# A nanobody against a helical face of a DUF7674 protein

How does a binder cover a surface where nonpolar and charged side chains lie side by side? Burying the first kind helps, but burying the second without a partner is costly. This is the problem at a largely helical site on a DUF7674 domain-containing protein from Leucobacter viscericola, where alanines and other nonpolar residues sit among acidic side chains and a lysine.

Target sequence: MRLPDDNDFIAPEDDAFIPPEDNEFCIALVKAVPALAPLMKKHLEMEEGELLSYMFLSEVARWAEENALTNTEDVRLVIDALNEGLETGEGDVPNLIAVGFGESPGLKGAVIPLLTGELREWYDYDSGITSTPPRLRSQ

Starting nanobody: EVQLQASGGGLVQAGGSLRLSCAASRSNFRPVYMGWYRQAPGKQRELVASIFGRRITNYPDSVKGRFAISRDNAENTVYLQMNSLKPEDTAVYYCNTAVGYDRDFWGQGTQVTVSS

Modelled complex:
């Protein structure tokens, strides 16, 4: 008797594409800004314990928009930490910030005036106000 | 796995100063976040200073203006300068970092005792 064998095998996703410096940055951000802890907890619950760093920073962008008027100092601290990561982050971290946070559709209202430094330059480029992207820090 | 070692504790009179050091077991380890915490007998562990990146620092009101966190990126070492020490600063002091989302490793603490 022959068992039918239609390719039910689902290959696991390749976790080798999650740079460890990205996870470290996101965890460090939440430690530095405890107001983000509920967001991280929800992220991990929805993603079965896995930190998807680009998705998480997009969630942070939405959080920042929602909190820009009511929790302004926490949002400013997040913006400062993201700019520190753009300036001094190792490996993938500057790209994580520019893409995960900076390109998020959540940046659309109250948070925009709070954007400073290189993060604001990325916003201006992504929204078409400027035509030359900021350079990523590597080397 | 990276281990952190806190050192520099000791006995000091009120009004005195101490400088604590936190060193990683690997010389090329440069964590994004470093935090100093303390725990007195019968109390919960509390944050007393943190640094994110090179310059973003945070302190609770109980130590603000008396404690200063800094780092020497070339040596991968974080320092806690404690000035104007009070007996209520007596505690075991720990340093901690954020590596990996599923792990939070505490190094050995260093005892600080402030006598009146």
């Amino acid at each position: 008797m022959r068992l039918p064998d239609d390719n039910d095998f689902i290959a696991p996703e390749d976790d080798a594409f999650i740079p460890p410096e990205d996870n470290e940055f996101c965890i460090a951000l939440v430690k530095a800004v405890p107001a983000l802890a509920p967001l991280m907890k929800k992220h991990l619950e929805m993603e079965e314990g896995e930190l998807l760093s680009y998705m998480f920073l997009s969630e942070v962008a939405r959080w920042a928009e929602e909190n820009a008027l009511t929790n302004t100092e926490d949002v400013r601290l997040v913006i400062d930490a993201l700019n520190e990561g753009l300036e001094t982050g190792e490996g993938d971290v500057p790209n994580l910030i520019a893409v995960g946070f900076g390109e998020s559709p959540g940046l659309k209202g109250a948070v925009i005036p709070l954007l400073t430094g290189e993060l604001r330059e990325w916003y201006d480029y992504d929204s078409g106000i400027t035509s030359t992207p900021p350079r990523l820090r590597s080397q | 796995e990276v281990q952190l070692q806190a050192s520099g504790g000791g006995l000091v009179q009120a009004g005195g100063s101490l400088r604590l050091s936190c060193a990683a077991s690997r010389s090329n380890f440069r964590p994004v976040y470093m935090g100093w915490y303390r725990q007195a007998p019968g109390k919960q562990r509390e944050l007393v200073a943190s640094i994110f990146g090179r310059r973003i620092t945070n302190y609770p009101d109980s130590v603000k203006g008396r404690f200063a966190i800094s780092r020497d990126n070339a040596e991968n070492t974080v320092y806690l300068q404690m000035n104007s020490l009070k007996p209520e600063d007596t505690a075991v002091y720990y340093c901690n970092t954020a590596v990996g989302y599923d792990r939070d490793f505490w190094g050995q603490g260093t005892q600080v005792t402030v006598s009146s």

All structures and changes in binding described here are predictions, and none has been measured. Residues are numbered sequentially along each chain, without an antibody numbering scheme. Each variant is built on and compared with the reference, the best design so far.

## CDR1 and CDR3 along the Glu24–Ala32 stretch

V32P replaces a CDR1 valine that touches the target's Glu24 and Ala28 and forms a backbone hydrogen bond to Glu24. The swap is computed to be unfavorable. Proline keeps only the Ala28 contact, although binder Val99 now reaches Glu24. Proline has no backbone NH to donate, which probably explains the lost bond.

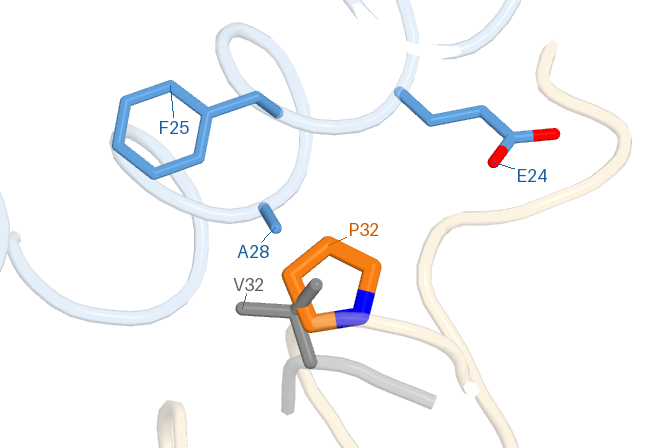
V32P near target Glu24, Phe25 and Ala28, with the old side chain gray, the new one orange and the target blue. Dashes in these pictures mark polar contacts in a single prediction; the text goes by what most predictions agree on, which may be fewer bonds.

A98L/Y101D alters CDR3, where Ala98 meets the target's Ile27, Ala28 and Lys31, and Tyr101 leans on Ile27. The pair is computed to be unfavorable. Leu98 has the same partners as alanine, Asp101 finds no lasting one, and CDR1 loses contact with target Glu24 and Ala32. These losses may be the cost, but neither swap can be singled out.

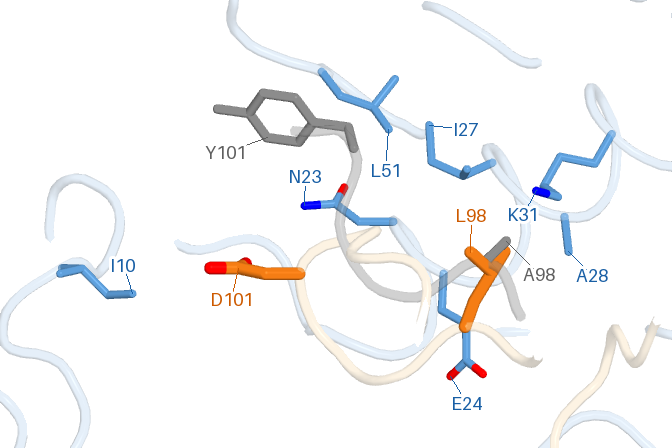
A98L/Y101D beside target Glu24, Ile27, Ala28 and Lys31.

Y33F/A98L/D102G combines the same leucine with swaps at Tyr33, which covers the target's Ala28, Lys31 and Ala32, and Asp102, which has no steady partner. This combination is computed to be favorable and becomes the reference. The nanobody resettles: Phe33 keeps tyrosine's contacts, Leu98 also reaches target Glu24, and Gly102 grazes Glu24 and Ile27. Binder Tyr37 gains a hydrogen bond to Lys31, and binder Asn58 one to the Ala32 backbone, while Val32 loses its backbone bond and Tyr101 leaves Ile27. Fuller packing and one less acid near Glu24 may both help.

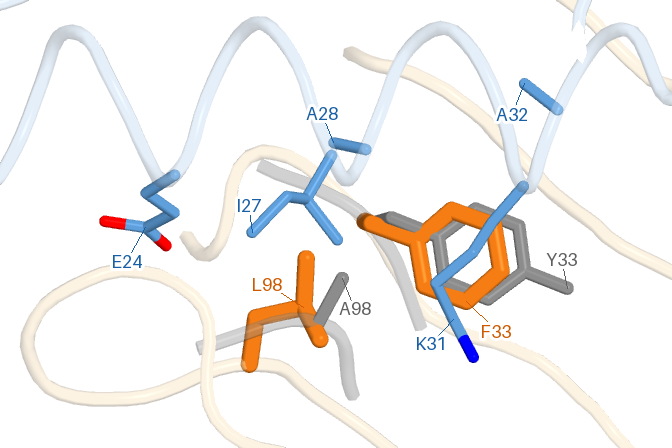
Y33F and A98L against target Glu24, Ile27, Ala28, Lys31 and Ala32.

## CDR2 along the Leu77–Thr88 stretch

T57Y enlarges a threonine that only brushes the target's Leu77. The computed effect is unfavorable. Tyr57 does rest against Leu77, but the binder moves, Ile56 leaves target Asp80 and Glu84, and Tyr59 takes over Asn58's hydrogen bond. The new packing seems not to repay the rearrangement.

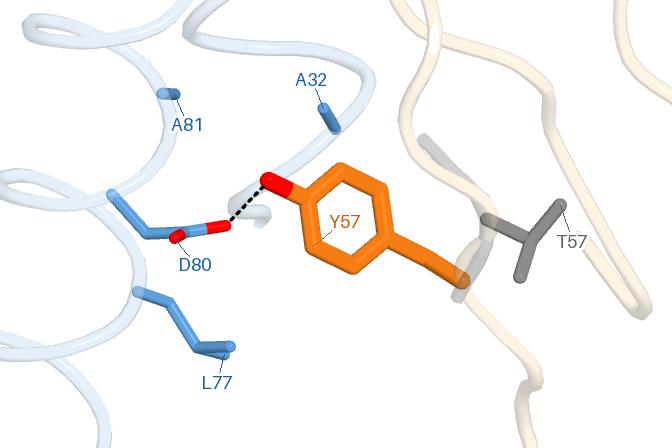
T57Y near target Leu77, Asp80 and Ala81, with the old binder laid onto the new pose.

G53L adds a side chain where glycine skims the target's Glu84. It is computed to be unfavorable. Leucine lies against Glu84, while binder Phe33 and Asn58 both lose target Ala32. Bulk here may nudge the neighboring residues out of place.

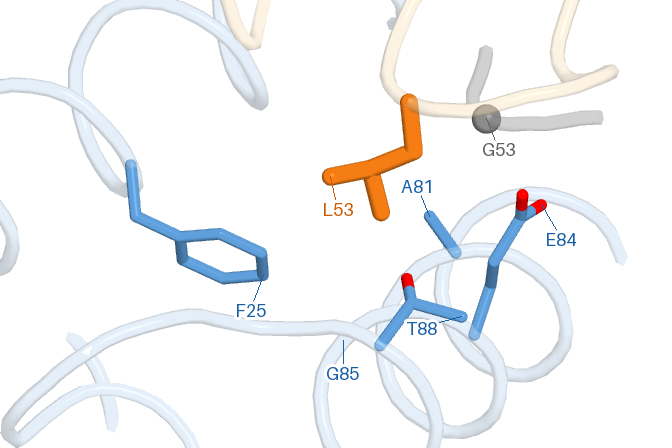
G53L among target Phe25, Ala81, Glu84 and Thr88.

## The edges of the site

Y101D is now made alone, on a reference whose Tyr101 touches the target's Pro20 and Asn23. This time it is computed to be favorable, and it is carried forward. Asp101 retains only Pro20, so the contacts do not explain the gain. Both Y101D and A98L have now entered the reference despite their earlier result as a pair, which suggests that the surrounding residues matter.

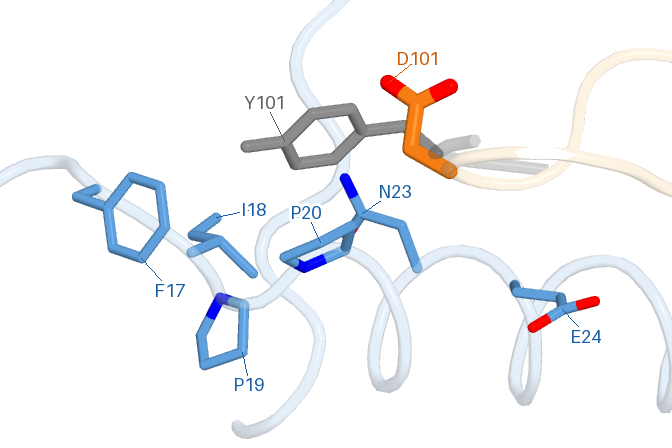
Y101D beside target Pro20, Asn23 and Glu24.

R54L/G100R removes an arginine that forms salt bridges with the target's Glu84 and Glu87 and touches Thr88, and replaces a glycine that grazes Pro20 and Glu24. The variant is computed to be strongly unfavorable. Leu54 keeps only a backbone hydrogen bond to Glu84, and Arg100 takes over Pro20 from Asp101 without forming a salt bridge. Losing Arg54's charge pairing is a plausible cause, even though binder Arg55 picks up Glu87.

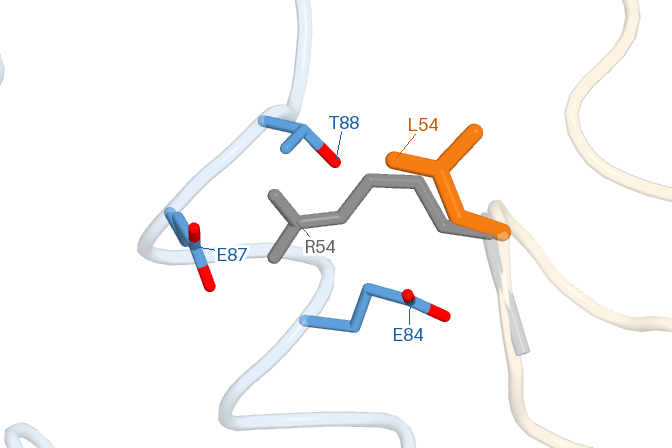
R54L facing target Glu84, Glu87 and Thr88.

## CDR2 and the center of the site

S50V/I56V changes a serine in faint contact with the target's Ala32 and an isoleucine lying against Asp80 and Glu84. Together the swaps are computed to be favorable, giving a new reference. Val50 settles onto Ala32, Val56 keeps isoleucine's partners, and binder Arg55 gains a salt bridge to Glu84, though Val32, Phe33 and Arg54 shed some packing. Valine should suit an alanine's methyl group better than serine does, but either swap could account for the gain.

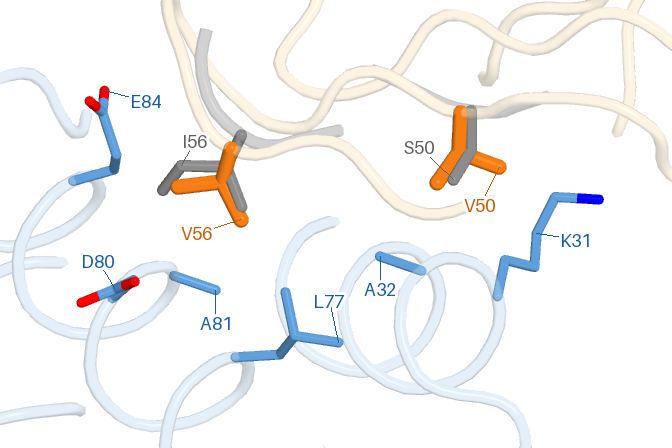
S50V/I56V near target Ala32, Asp80 and Glu84.

R55K exchanges the arginine that now pairs with the target's Glu84. The change is computed to be neutral, and Arg55 stays. Lysine touches Glu84 without a salt bridge, suggesting that this bridge is dispensable, at least while a positive charge remains.

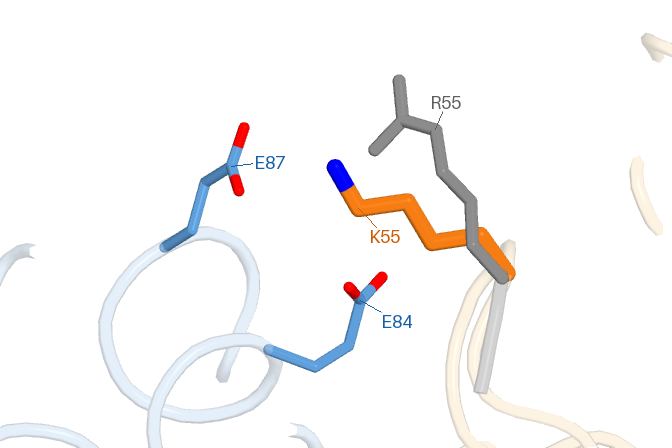
R55K beside target Glu84 and Glu87.

V56Y/N96Y puts tyrosines in place of the valine against the target's Asp80 and Glu84 and the asparagine that hydrogen-bonds to its Lys31. The result is computed to be strongly unfavorable. The nanobody can no longer be placed reliably, so there are no contacts to interpret. Either ring might be too large for its space.

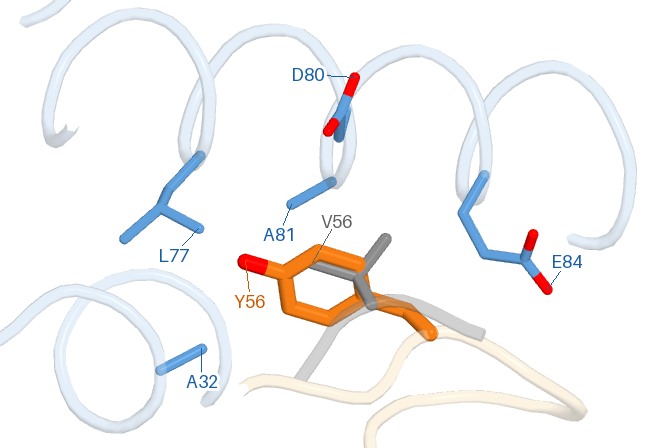
V56Y near target Leu77, Asp80, Ala81 and Glu84.

F52W/D104Q alters Phe52, which nestles among the target's Phe25, Ala28, Leu29, Ala32, Ala81 and Glu84, and Asp104, which forms a salt bridge with Lys31. This variant is computed to be strongly unfavorable, again with no trustworthy binding geometry. Tryptophan may overfill the space between the helices, and glutamine gives up a complementary charge.

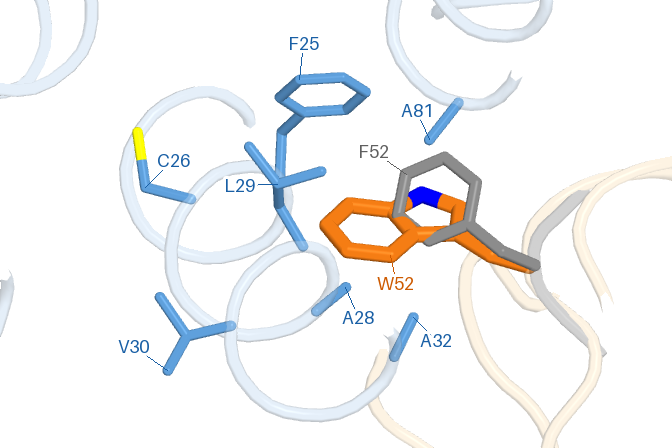
F52W near target Phe25, Ala28, Leu29, Ala32 and Ala81, with the variant laid onto the earlier pose.

V32I/V50H/R55F replaces the residues that meet the target's Glu24, Ala32 and Glu84, respectively. The trio is computed to be strongly unfavorable. Ile32 makes only glancing contacts, His50 turns to target Lys31 and bonds to its backbone, and Phe55 rests on Glu84 with no charge to offer. Binder Tyr37 loses Lys31 and Arg54 loses Glu87, so disrupted polar pairing may contribute.

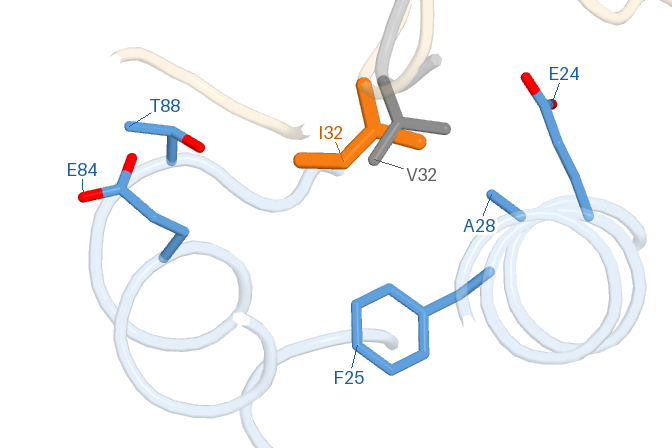
V32I near target Glu24, Ala28, Glu84 and Thr88.

## CDR3 and the neighboring loops

L98D/G100H changes the leucine spanning the target's Glu24, Ile27, Ala28 and Lys31, along with the glycine near Pro20 and Glu24. The computed outcome is strongly unfavorable. Asp98 has only a backbone hydrogen bond to Lys31, His100 makes marginal contacts, and binder Tyr37 loses its bond. A carboxylate probably fits poorly over this nonpolar patch, so close to Glu24.

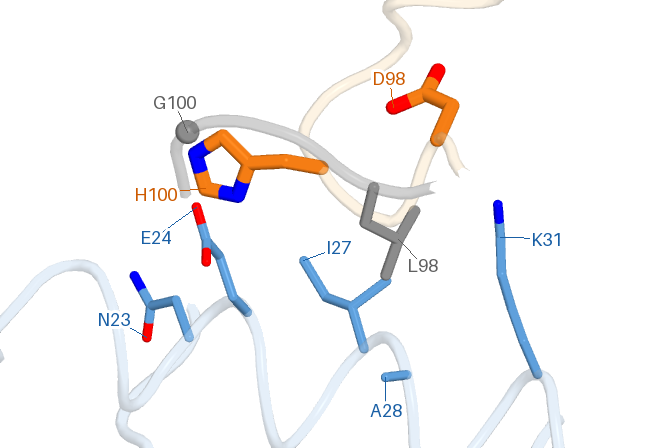
L98D/G100H beside target Asn23, Glu24, Ile27, Ala28 and Lys31.

D101S replaces the aspartate touching the target's Pro20. It is computed to make essentially no difference, so Asp101 remains. Serine keeps that contact and adds a backbone-to-backbone hydrogen bond with Glu24. Negative charge therefore seems unnecessary here, and small size may be what both residues offer over tyrosine.

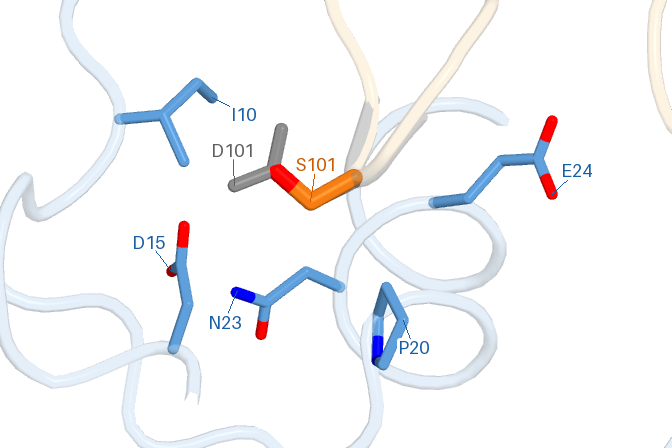
D101S near target Pro20, Asn23 and Glu24, with the old binder laid onto the new pose.

F33Y/G53A restores a hydroxyl to the ring over the target's Ala28 and Lys31 and adds a methyl to the glycine beside Glu84. The pair is computed to be unfavorable. Tyr33 keeps the same partners and Ala53 touches Glu84, so the contacts show no obvious fault. The result echoes G53L, though the hydroxyl could also be responsible.

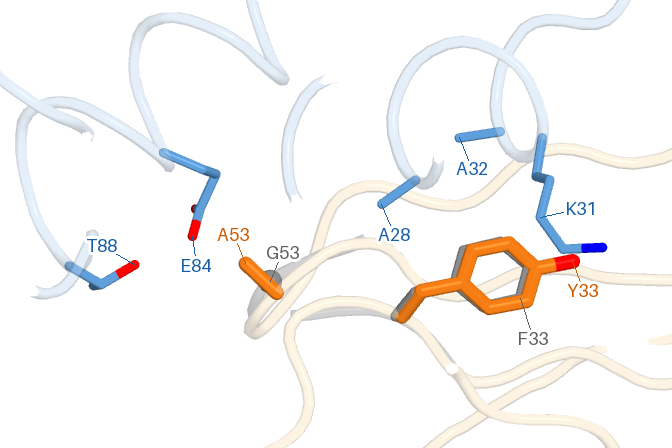
F33Y/G53A near target Ala28, Lys31, Ala32 and Glu84.

## The whole interface

The best design carries Y33F/S50V/I56V/A98L/Y101D/D102G. It is predicted to bind far better than the starting nanobody, with a confidently modelled interface.

Final sequence: EVQLQASGGGLVQAGGSLRLSCAASRSNFRPVFMGWYRQAPGKQRELVAVIFGRRVTNYPDSVKGRFAISRDNAENTVYLQMNSLKPEDTAVYYCNTLVGDGRDFWGQGTQVTVSS

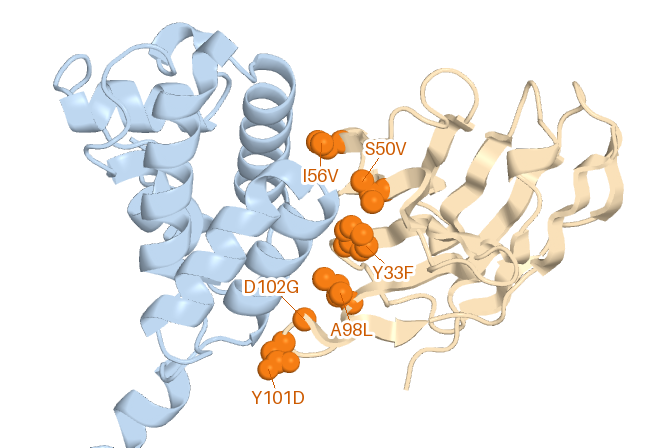
The final complex, with the target pale blue, the binder pale orange and side chains that differ from the start as orange spheres.

The predictions favor a nonpolar center of moderate bulk: binder Phe52 between the helices, Phe33 and Leu98 over the target's Ala28 and its neighbors, Val50 on Ala32, and Val56 beside Asp80. Around it, the target's charges have partners. Binder Arg54 pairs with Glu84 and Glu87, supported by arginine or lysine at 55, while binder Tyr37, Asn96 and Asp104 engage Lys31. Small residues are favored at binder positions 53 and 101, and glycine is retained at 100 and 102.

The predictions argue against proline at binder position 32, leucine at 53 and tyrosine at 57. More tentatively, because these swaps came in combinations, they also argue against larger rings at 52, 56 or 96, an acid at 98, and removing the partners of the target's charged residues.